Scientist: The target is a WXG100 family type VII secretion target from Lachnospiraceae.

Target sequence: MEKKISDLDYSEIAAAINGYLNSEASIKQYVLSDLGSEVETIRKNWKGDASDKYIGKLESVYNDISNTCTALENLGVGMSREASNIYQNQ

Starting minibinder: EEDEVEELGRRALALLEEEEDEDEETDISSRRRVARSILKALAKKLLALVREIRRDDKKDPGFDLVKRILKKMASKFFKTVIAAAEAEAEEEE

Here is the predicted structure of the unmutated complex.
Amino acid sequence: MEKKISDLDYSEIAAAINGYLNSEASIKQYVLSDLGSEVETIRKNWKGDASDKYIGKLESVYNDISNTCTALENLGVGMSREASNIYQNQ
Amino acid sequence: EEDEVEELGRRALALLEEEEDEDEETDISSRRRVARSILKALAKKLLALVREIRRDDKKDPGFDLVKRILKKMASKFFKTVIAAAEAEAEEEE
Repeated sequence: MEKKISDLDYSEIAAAINGYLNSEASIKQYVLSDLGSEVETIRKNWKGDASDKYIGKLESVYNDISNTCTALENLGVGMSREASNIYQNQ
Repeated sequence: EEDEVEELGRRALALLEEEEDEDEETDISSRRRVARSILKALAKKLLALVREIRRDDKKDPGFDLVKRILKKMASKFFKTVIAAAEAEAEEEE
């Protein structure tokens, strides 16, 4: 039957979901957007093997951050869906 | 500065490594644990890269540009994690 997510735990679940979605939004807006632009600045202003090395590392970080944002979004949606399912099955 | 970004990174990791005292097996608690693991892995990678570029700094003047970009990005990420963790702590009584 209904499980004990319903009363006291709902506020904590909502806070956790909001925390992850807010973290994703902040990372997208301030980190991911700026990183792309700054990598191009490096390409234009610094040439050579050392530049290629660190551009590669920054692009790897870019991909990791992008994957993290996708994962956080999926987790937030998944937690919201699970919470809704529990309340529907009271 | 370098010390500031590293301090932020260590604090973010400490908050993410706090006890996961969840004896309850729910899909929501599992997803929360995965989210922390993902953020922790990224924080560790960023902190390691900040340390690596500091080691390499002396050989190539272009490293100042990369170092500044990385520090700015890492600082924003670490502050985001710290702020989220502190907001959750304030709601716990």

Colleague: All structures and outcomes here come from computational predictions, not measurements.

Scientist: What happens when the binder takes Arg31 to Ile and Glu91 to Met?

Colleague: This candidate outperforms the start in silico, so both edits stay. On binder helix 2, Arg31 lies against target Leu75, Gly78 and Met79, whereas Ile31 meets Ile17, Tyr20 and Met79. That greasy patch may suit a nonpolar residue, though the edit is not isolated. Binder position 91, on helix 3, only grazes target Ala15 either way.

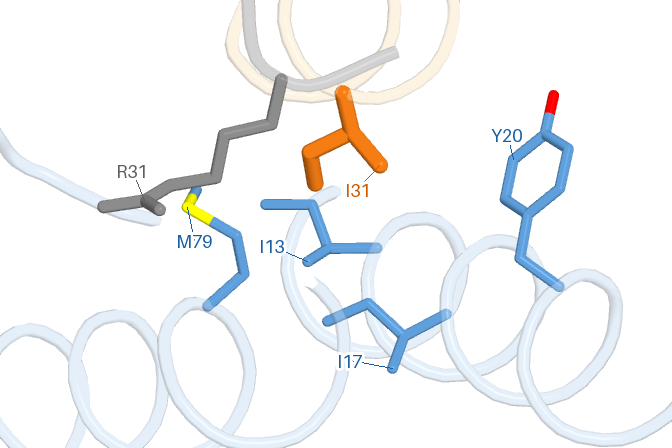
Arg31 to Ile near target Ile13, Ile17, Tyr20 and Met79, with the old binder overlaid on the new pose, the old side chain gray, the new orange and target residues blue. These views use one predicted model apiece and draw its polar contacts as dashes; the discussion ignores those that don't recur across predictions.

Scientist: And Met73 to Asn?

Colleague: It outperforms the best design so far in silico and is kept. On binder helix 3, Met73 touches target Val31, Asp34 and Leu35. Asn73 retains Val31 and Leu35 and hydrogen-bonds to target Glu38, suggesting that a donor suits this acidic edge.

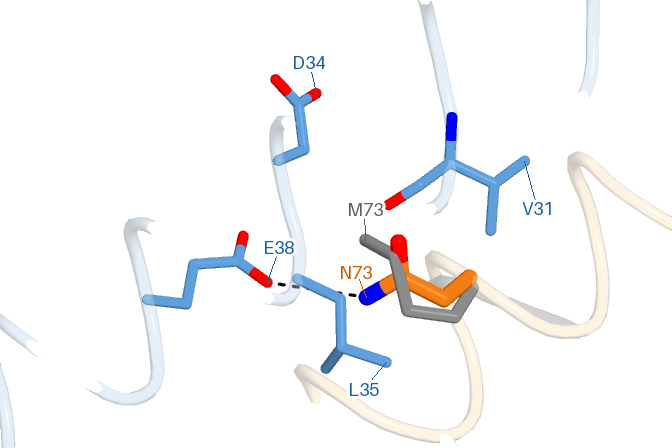
Met73 to Asn beside target Val31, Asp34, Leu35 and Glu38.

Scientist: How about Glu24 to Asp, Ile31 to Leu, Arg32 to Phe and Ala84 to Asn?

Colleague: Together they outperform in silico, and all carry forward. Where binder Arg32 skims target Tyr20, Phe32 nestles among Ile5, Ala16, Ile17, Tyr20 and Met79. In the binder's loop, Asp24 hydrogen-bonds to target Ser6 and the backbone of Ile5 and Ser6, while Glu24 has no lasting partner. Binder Leu31 shifts toward target Leu75 and Glu82, and Asn84 meets target Gly19. The ring plausibly fills a hydrophobic pocket, but the credit belongs to the set.

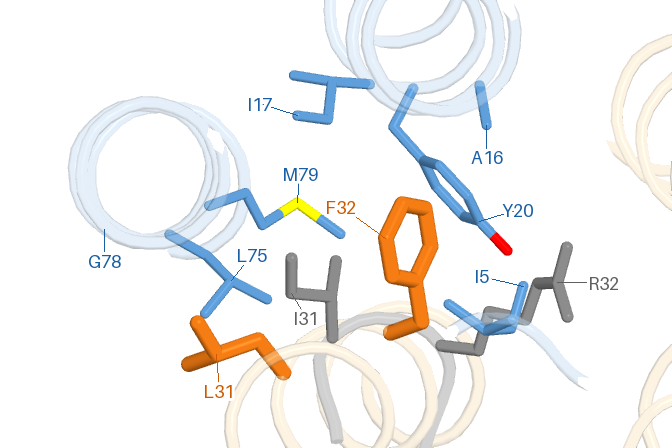
Ile31 to Leu and Arg32 to Phe, old binder overlaid on the new pose, near target Ile5, Ile17, Tyr20, Leu75 and Met79.

Scientist: What does Leu65 to Tyr do?

Colleague: It ties in silico, so Leu65 remains. Both side chains rest on target Ile42. Tyr65 gains a hydrogen bond to target Glu38 as binder Asn73 loses its own, which may be an even trade.

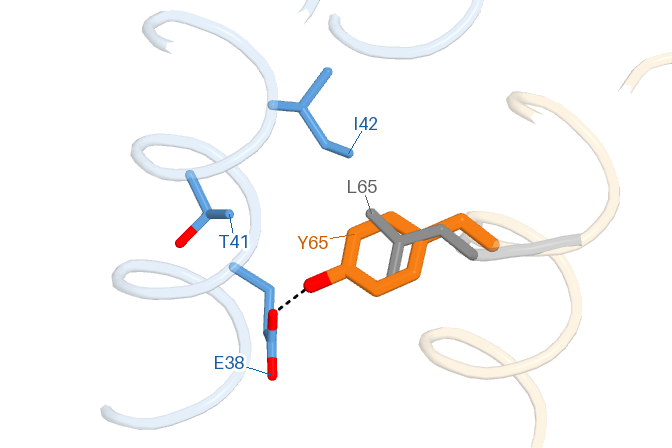
Leu65 to Tyr with target Glu38, Thr41 and Ile42.

Scientist: And Phe32 to Leu?

Colleague: That underperforms heavily in silico and is dropped. Leucine still reaches target Ala16, Tyr20 and Met79 but loses Ile5 and Ile17, and binder Asp24 loses its bonds to target Ser6. Hydrophobicity alone seems insufficient: the larger ring may both fill the pocket and steady the target's N-terminal segment.

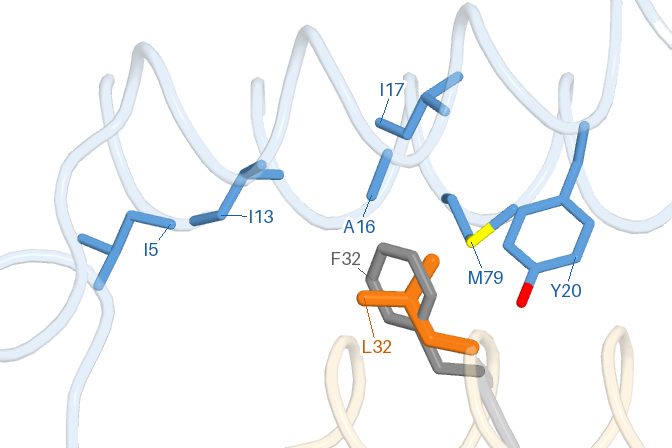
Phe32 to Leu among target Ile5, Ile13, Ala16, Ile17, Tyr20 and Met79.

Scientist: How does Glu88 to Lys fare?

Colleague: In silico it underperforms, so Glu88 stays. The glutamate, on binder helix 3, leans on target Tyr20 and hydrogen-bonds to it, while lysine merely brushes target Ile5. Losing an acceptor for the tyrosine hydroxyl is a likely cost.

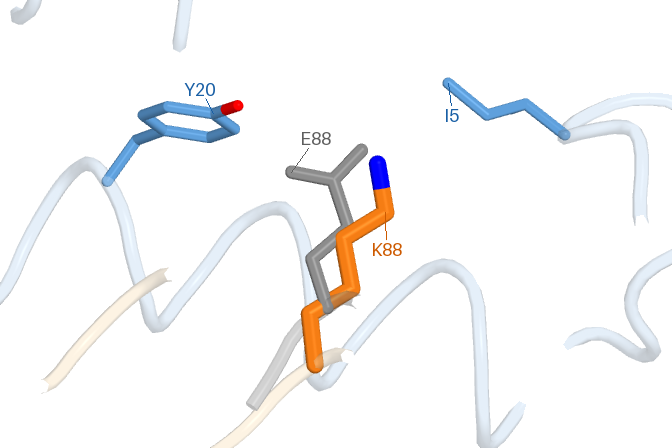
Glu88 to Lys near target Ile5 and Tyr20.

Scientist: What about Asn73 to His with Lys76 to Gln?

Colleague: The pair comes out level in silico, and neither is adopted. Binder His73 preserves the hydrogen bond to target Glu38 and adds contact with Asp34 and Leu35. Gln76 gives up the lysine's salt bridge to target Asp34 and its bond to the Tyr30 backbone. Gain and loss may cancel.

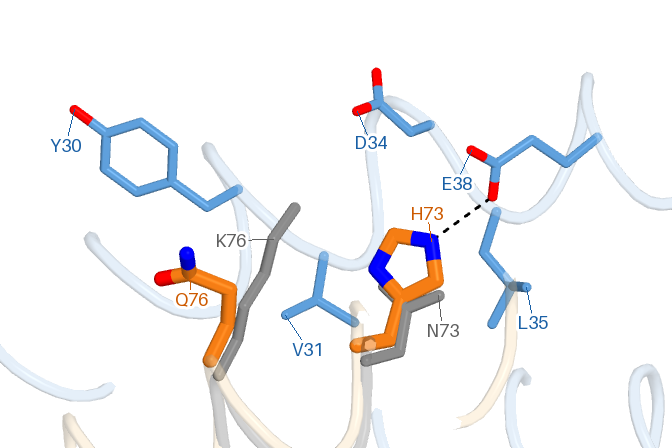
Asn73 to His and Lys76 to Gln beside target Tyr30, Val31, Asp34, Leu35 and Glu38.

Scientist: And Met91 to Leu with Glu92 to Leu?

Colleague: This candidate outperforms in silico, becoming the best design so far. Near the binder's C-terminus, Leu91 keeps target Ala15 and Ala16 and adds Glu12. Leu92 retains a backbone hydrogen bond with target Lys3 and extends its contact from Ile5 to Lys4 and Leu8. Nonpolar cover for this segment probably helps, though either edit could be responsible.

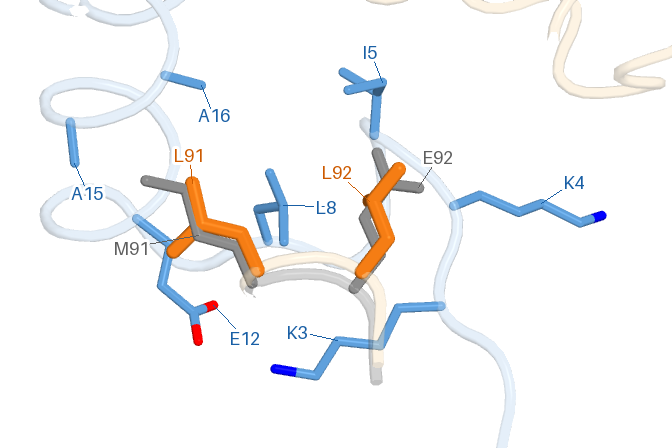
Met91 to Leu and Glu92 to Leu against target Lys3, Lys4, Ile5, Leu8, Glu12, Ala15 and Ala16.

Scientist: What comes of Phe32 to Asp and Leu92 to Ala?

Colleague: They underperform by a wide margin in silico and are discarded. Binder Asp32 hydrogen-bonds to target Tyr20 but leaves the rest of the pocket, and Ala92 has no stable partner. Binder Asp24 also loses its bonds to the target backbone. A charge in greasy surroundings and a shortened side chain could both hurt.

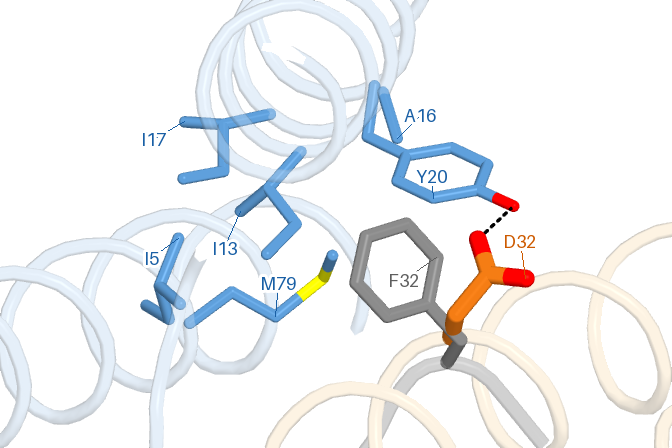
Phe32 to Asp among target Ile5, Ile13, Ala16, Ile17, Tyr20 and Met79.

Scientist: How about Asp24 to Met, Asp27 to Gly, Phe63 to His and Phe77 to His?

Colleague: The set underperforms in silico, so none is kept. Binder Met24 forfeits the hydrogen bonds to target Ile5 and Ser6, and His77 hardly reaches target Ile27, where Phe77 sits snugly. His63 still meets target Tyr54. Gly27 removes a like charge near target Glu82, but any relief appears outweighed.

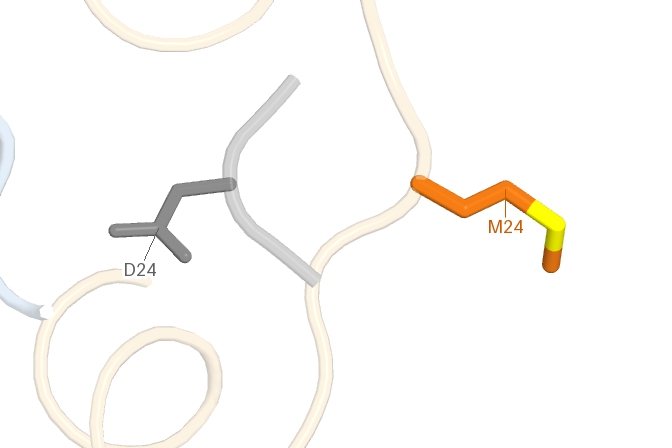
Asp24 to Met, old binder overlaid on the new pose, with no target residue close enough to draw.

Scientist: And Ile53 to Phe with Val66 to Ala?

Colleague: In silico they outperform the best design so far, and both are retained. Binder Phe53 keeps target Tyr54 and adds Lys57, while Ala66 largely withdraws from the valine's partners, target Trp46 and Tyr54. Binder Asp60 gains a hydrogen bond to target Trp46. The smaller residue may make room for the larger.

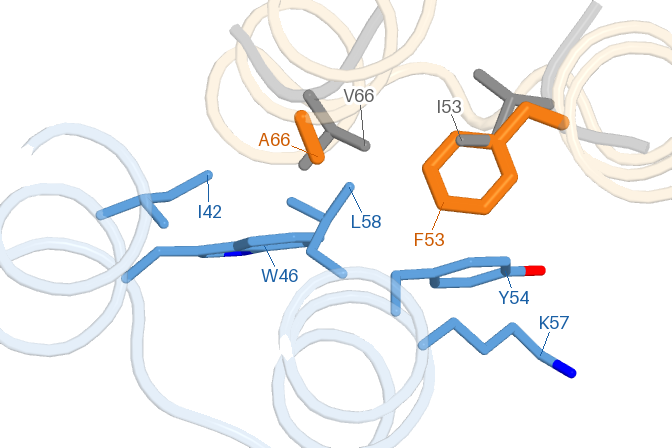
Ile53 to Phe and Val66 to Ala near target Ile42, Trp46, Tyr54, Lys57 and Leu58.

Scientist: What do Ala35 to Asp and Ile38 to Val do?

Colleague: They underperform sharply in silico and are left behind. Binder Ala35 sits against target Tyr20, whereas Asp35 meets Leu75, probably a poor neighbor for a carboxylate. Val38 keeps target Thr68 but loses Ala71, and binder Asp24 releases target Ser6. The two effects cannot be separated.

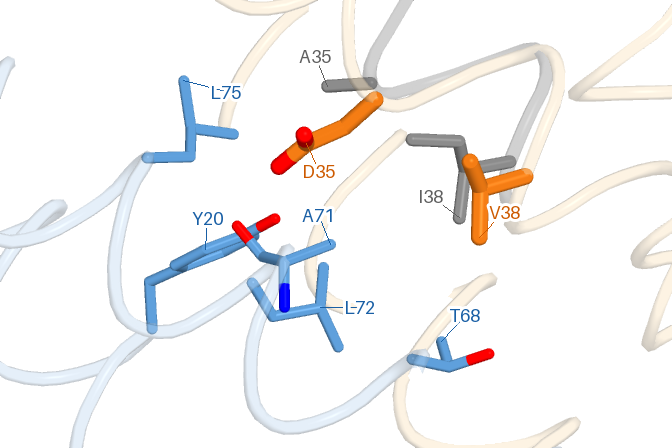
Ala35 to Asp and Ile38 to Val, old binder overlaid on the new pose, with target Tyr20, Thr68, Ala71, Leu72 and Leu75.

Scientist: How about Asp24 to Glu, Ile28 to Leu, Phe32 to Arg and Leu91 to Glu?

Colleague: This candidate greatly underperforms in silico, so nothing carries over. Binder Glu24 disengages, and Leu28 keeps target Ile13 but loses Ile5, Met79, Glu82 and Ile86. Arg32 only skims target Ala16 and Tyr20, as Glu91 does target Ala15. The new charges likely suit this nonpolar surface poorly, but every edited position loses contact.

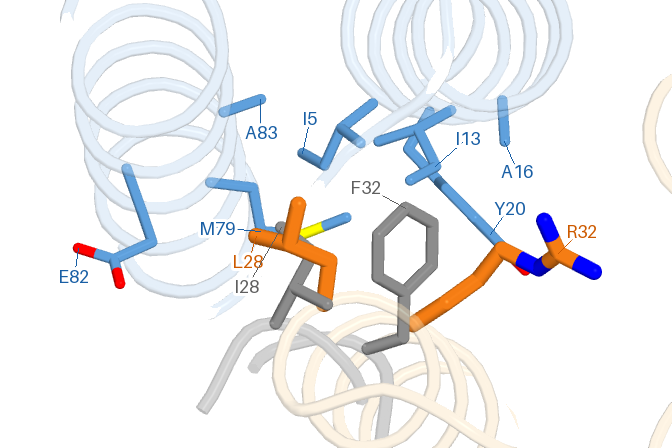
Ile28 to Leu and Phe32 to Arg near target Ile5, Ile13, Ala16, Tyr20, Met79 and Glu82.

Scientist: And Glu19 to Leu, Leu31 to Tyr, Leu49 to Thr and Thr80 to Ile?

Colleague: These outperform in silico, giving a new best design so far. Binder Tyr31 spreads from target Met79 onto Gly78 and Glu82, and Ile80 adds target Ser26 to Ser23 and Ile27. Leu19 just grazes target Met1, while Thr49 loses target Lys57. Broader coverage at binder positions 31 and 80 could explain the gain, though neither is isolated.

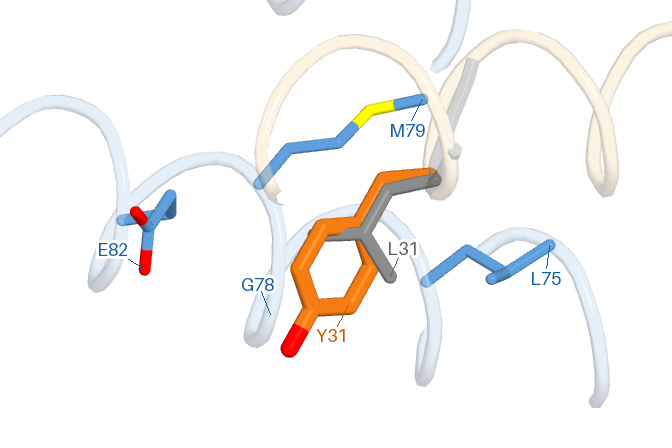
Leu31 to Tyr beside target Leu75, Gly78, Met79 and Glu82.

Scientist: What about Phe32 to Lys, Lys72 to Arg, Asn84 to Leu and Leu92 to Glu?

Colleague: That combination underperforms in silico and is set aside. Binder Lys32 holds only target Tyr20 and Met79, and Glu92 lets go of the target's N-terminus. Arg72 preserves the salt bridge to target Glu38, and Leu84 adds target Tyr20 and Ser23. The lost hydrophobic contacts presumably outweigh those additions.

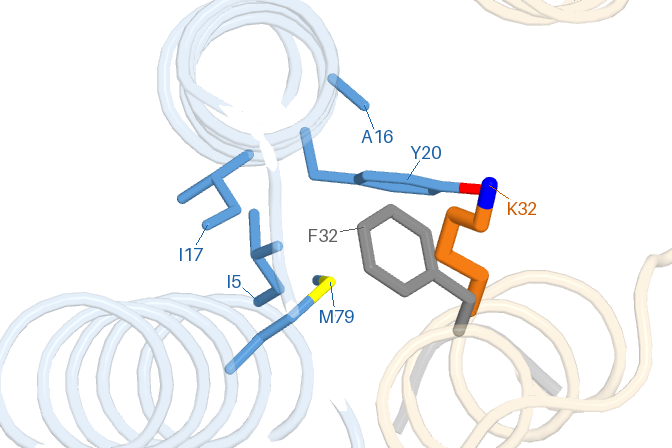
Phe32 to Lys among target Ile5, Ala16, Ile17, Tyr20 and Met79.

Scientist: And Asp60 to Gly with Phe63 to Leu?

Colleague: Performance is about the same in silico, so neither is taken up. Gly60, in a binder loop, loses the hydrogen bond to target Trp46, while Leu63 covers target Trp46 and Tyr54 as phenylalanine does. That bond and ring appear dispensable here.

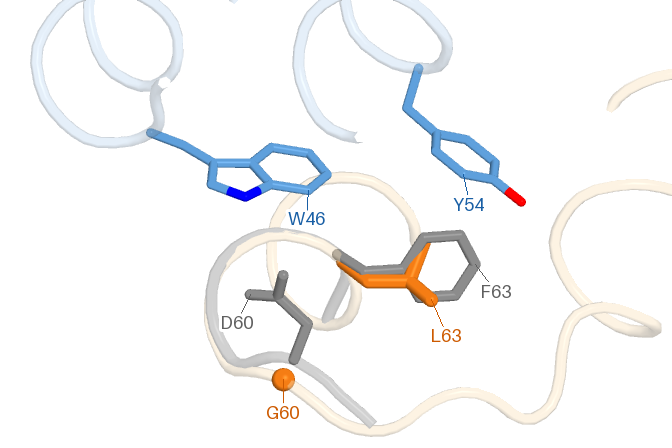
Asp60 to Gly and Phe63 to Leu near target Trp46 and Tyr54.

Scientist: Which design is best overall?

Colleague: The candidate that introduces Leu19, Tyr31, Thr49 and Ile80, and inherits Asp24, Phe32, Phe53, Ala66, Asn73, Asn84, Leu91 and Leu92. It far outperforms the start in silico, with a confidently predicted interface.

Final sequence: EEDEVEELGRRALALLEELEDEDDETDISSYFRVARSILKALAKKLLATVREFRRDDKKDPGFDLAKRILKKNASKFFKIVIANAEAEAELLE

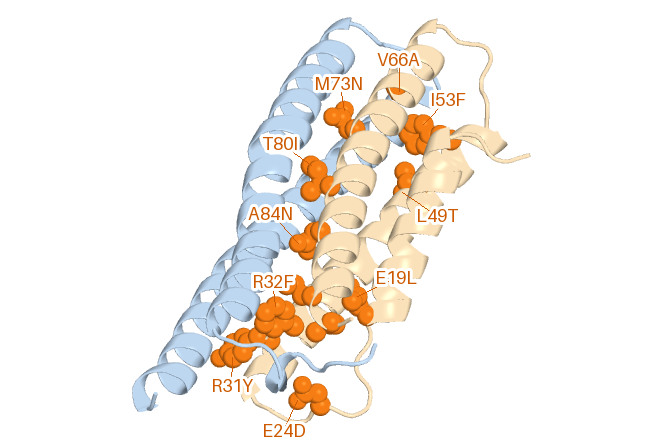
The whole final complex, target pale blue and binder pale orange, with side chains that differ from the start as orange spheres.

Scientist: So what does this target want from a binder?

Colleague: The predictions most clearly favor phenylalanine at binder position 32, in the pocket of target Ile5, Ala16, Ile17, Tyr20 and Met79. Single edits also support a hydrogen-bond donor at 73 for target Glu38 and glutamate at 88 for target Tyr20.

Grouped edits suggest holding the target's N-terminal region with binder Asp24, Ile28, Leu91 and Leu92. They also favor binder Tyr31 over target Met79, Ile80 against target Ile27, and Phe53, paired with a small residue at 66, against target Tyr54.

They disfavor a smaller or charged residue at binder position 32 and lysine at 88. Less certainly, they argue against acidic residues at 35, 91 and 92, and against replacing Asp24.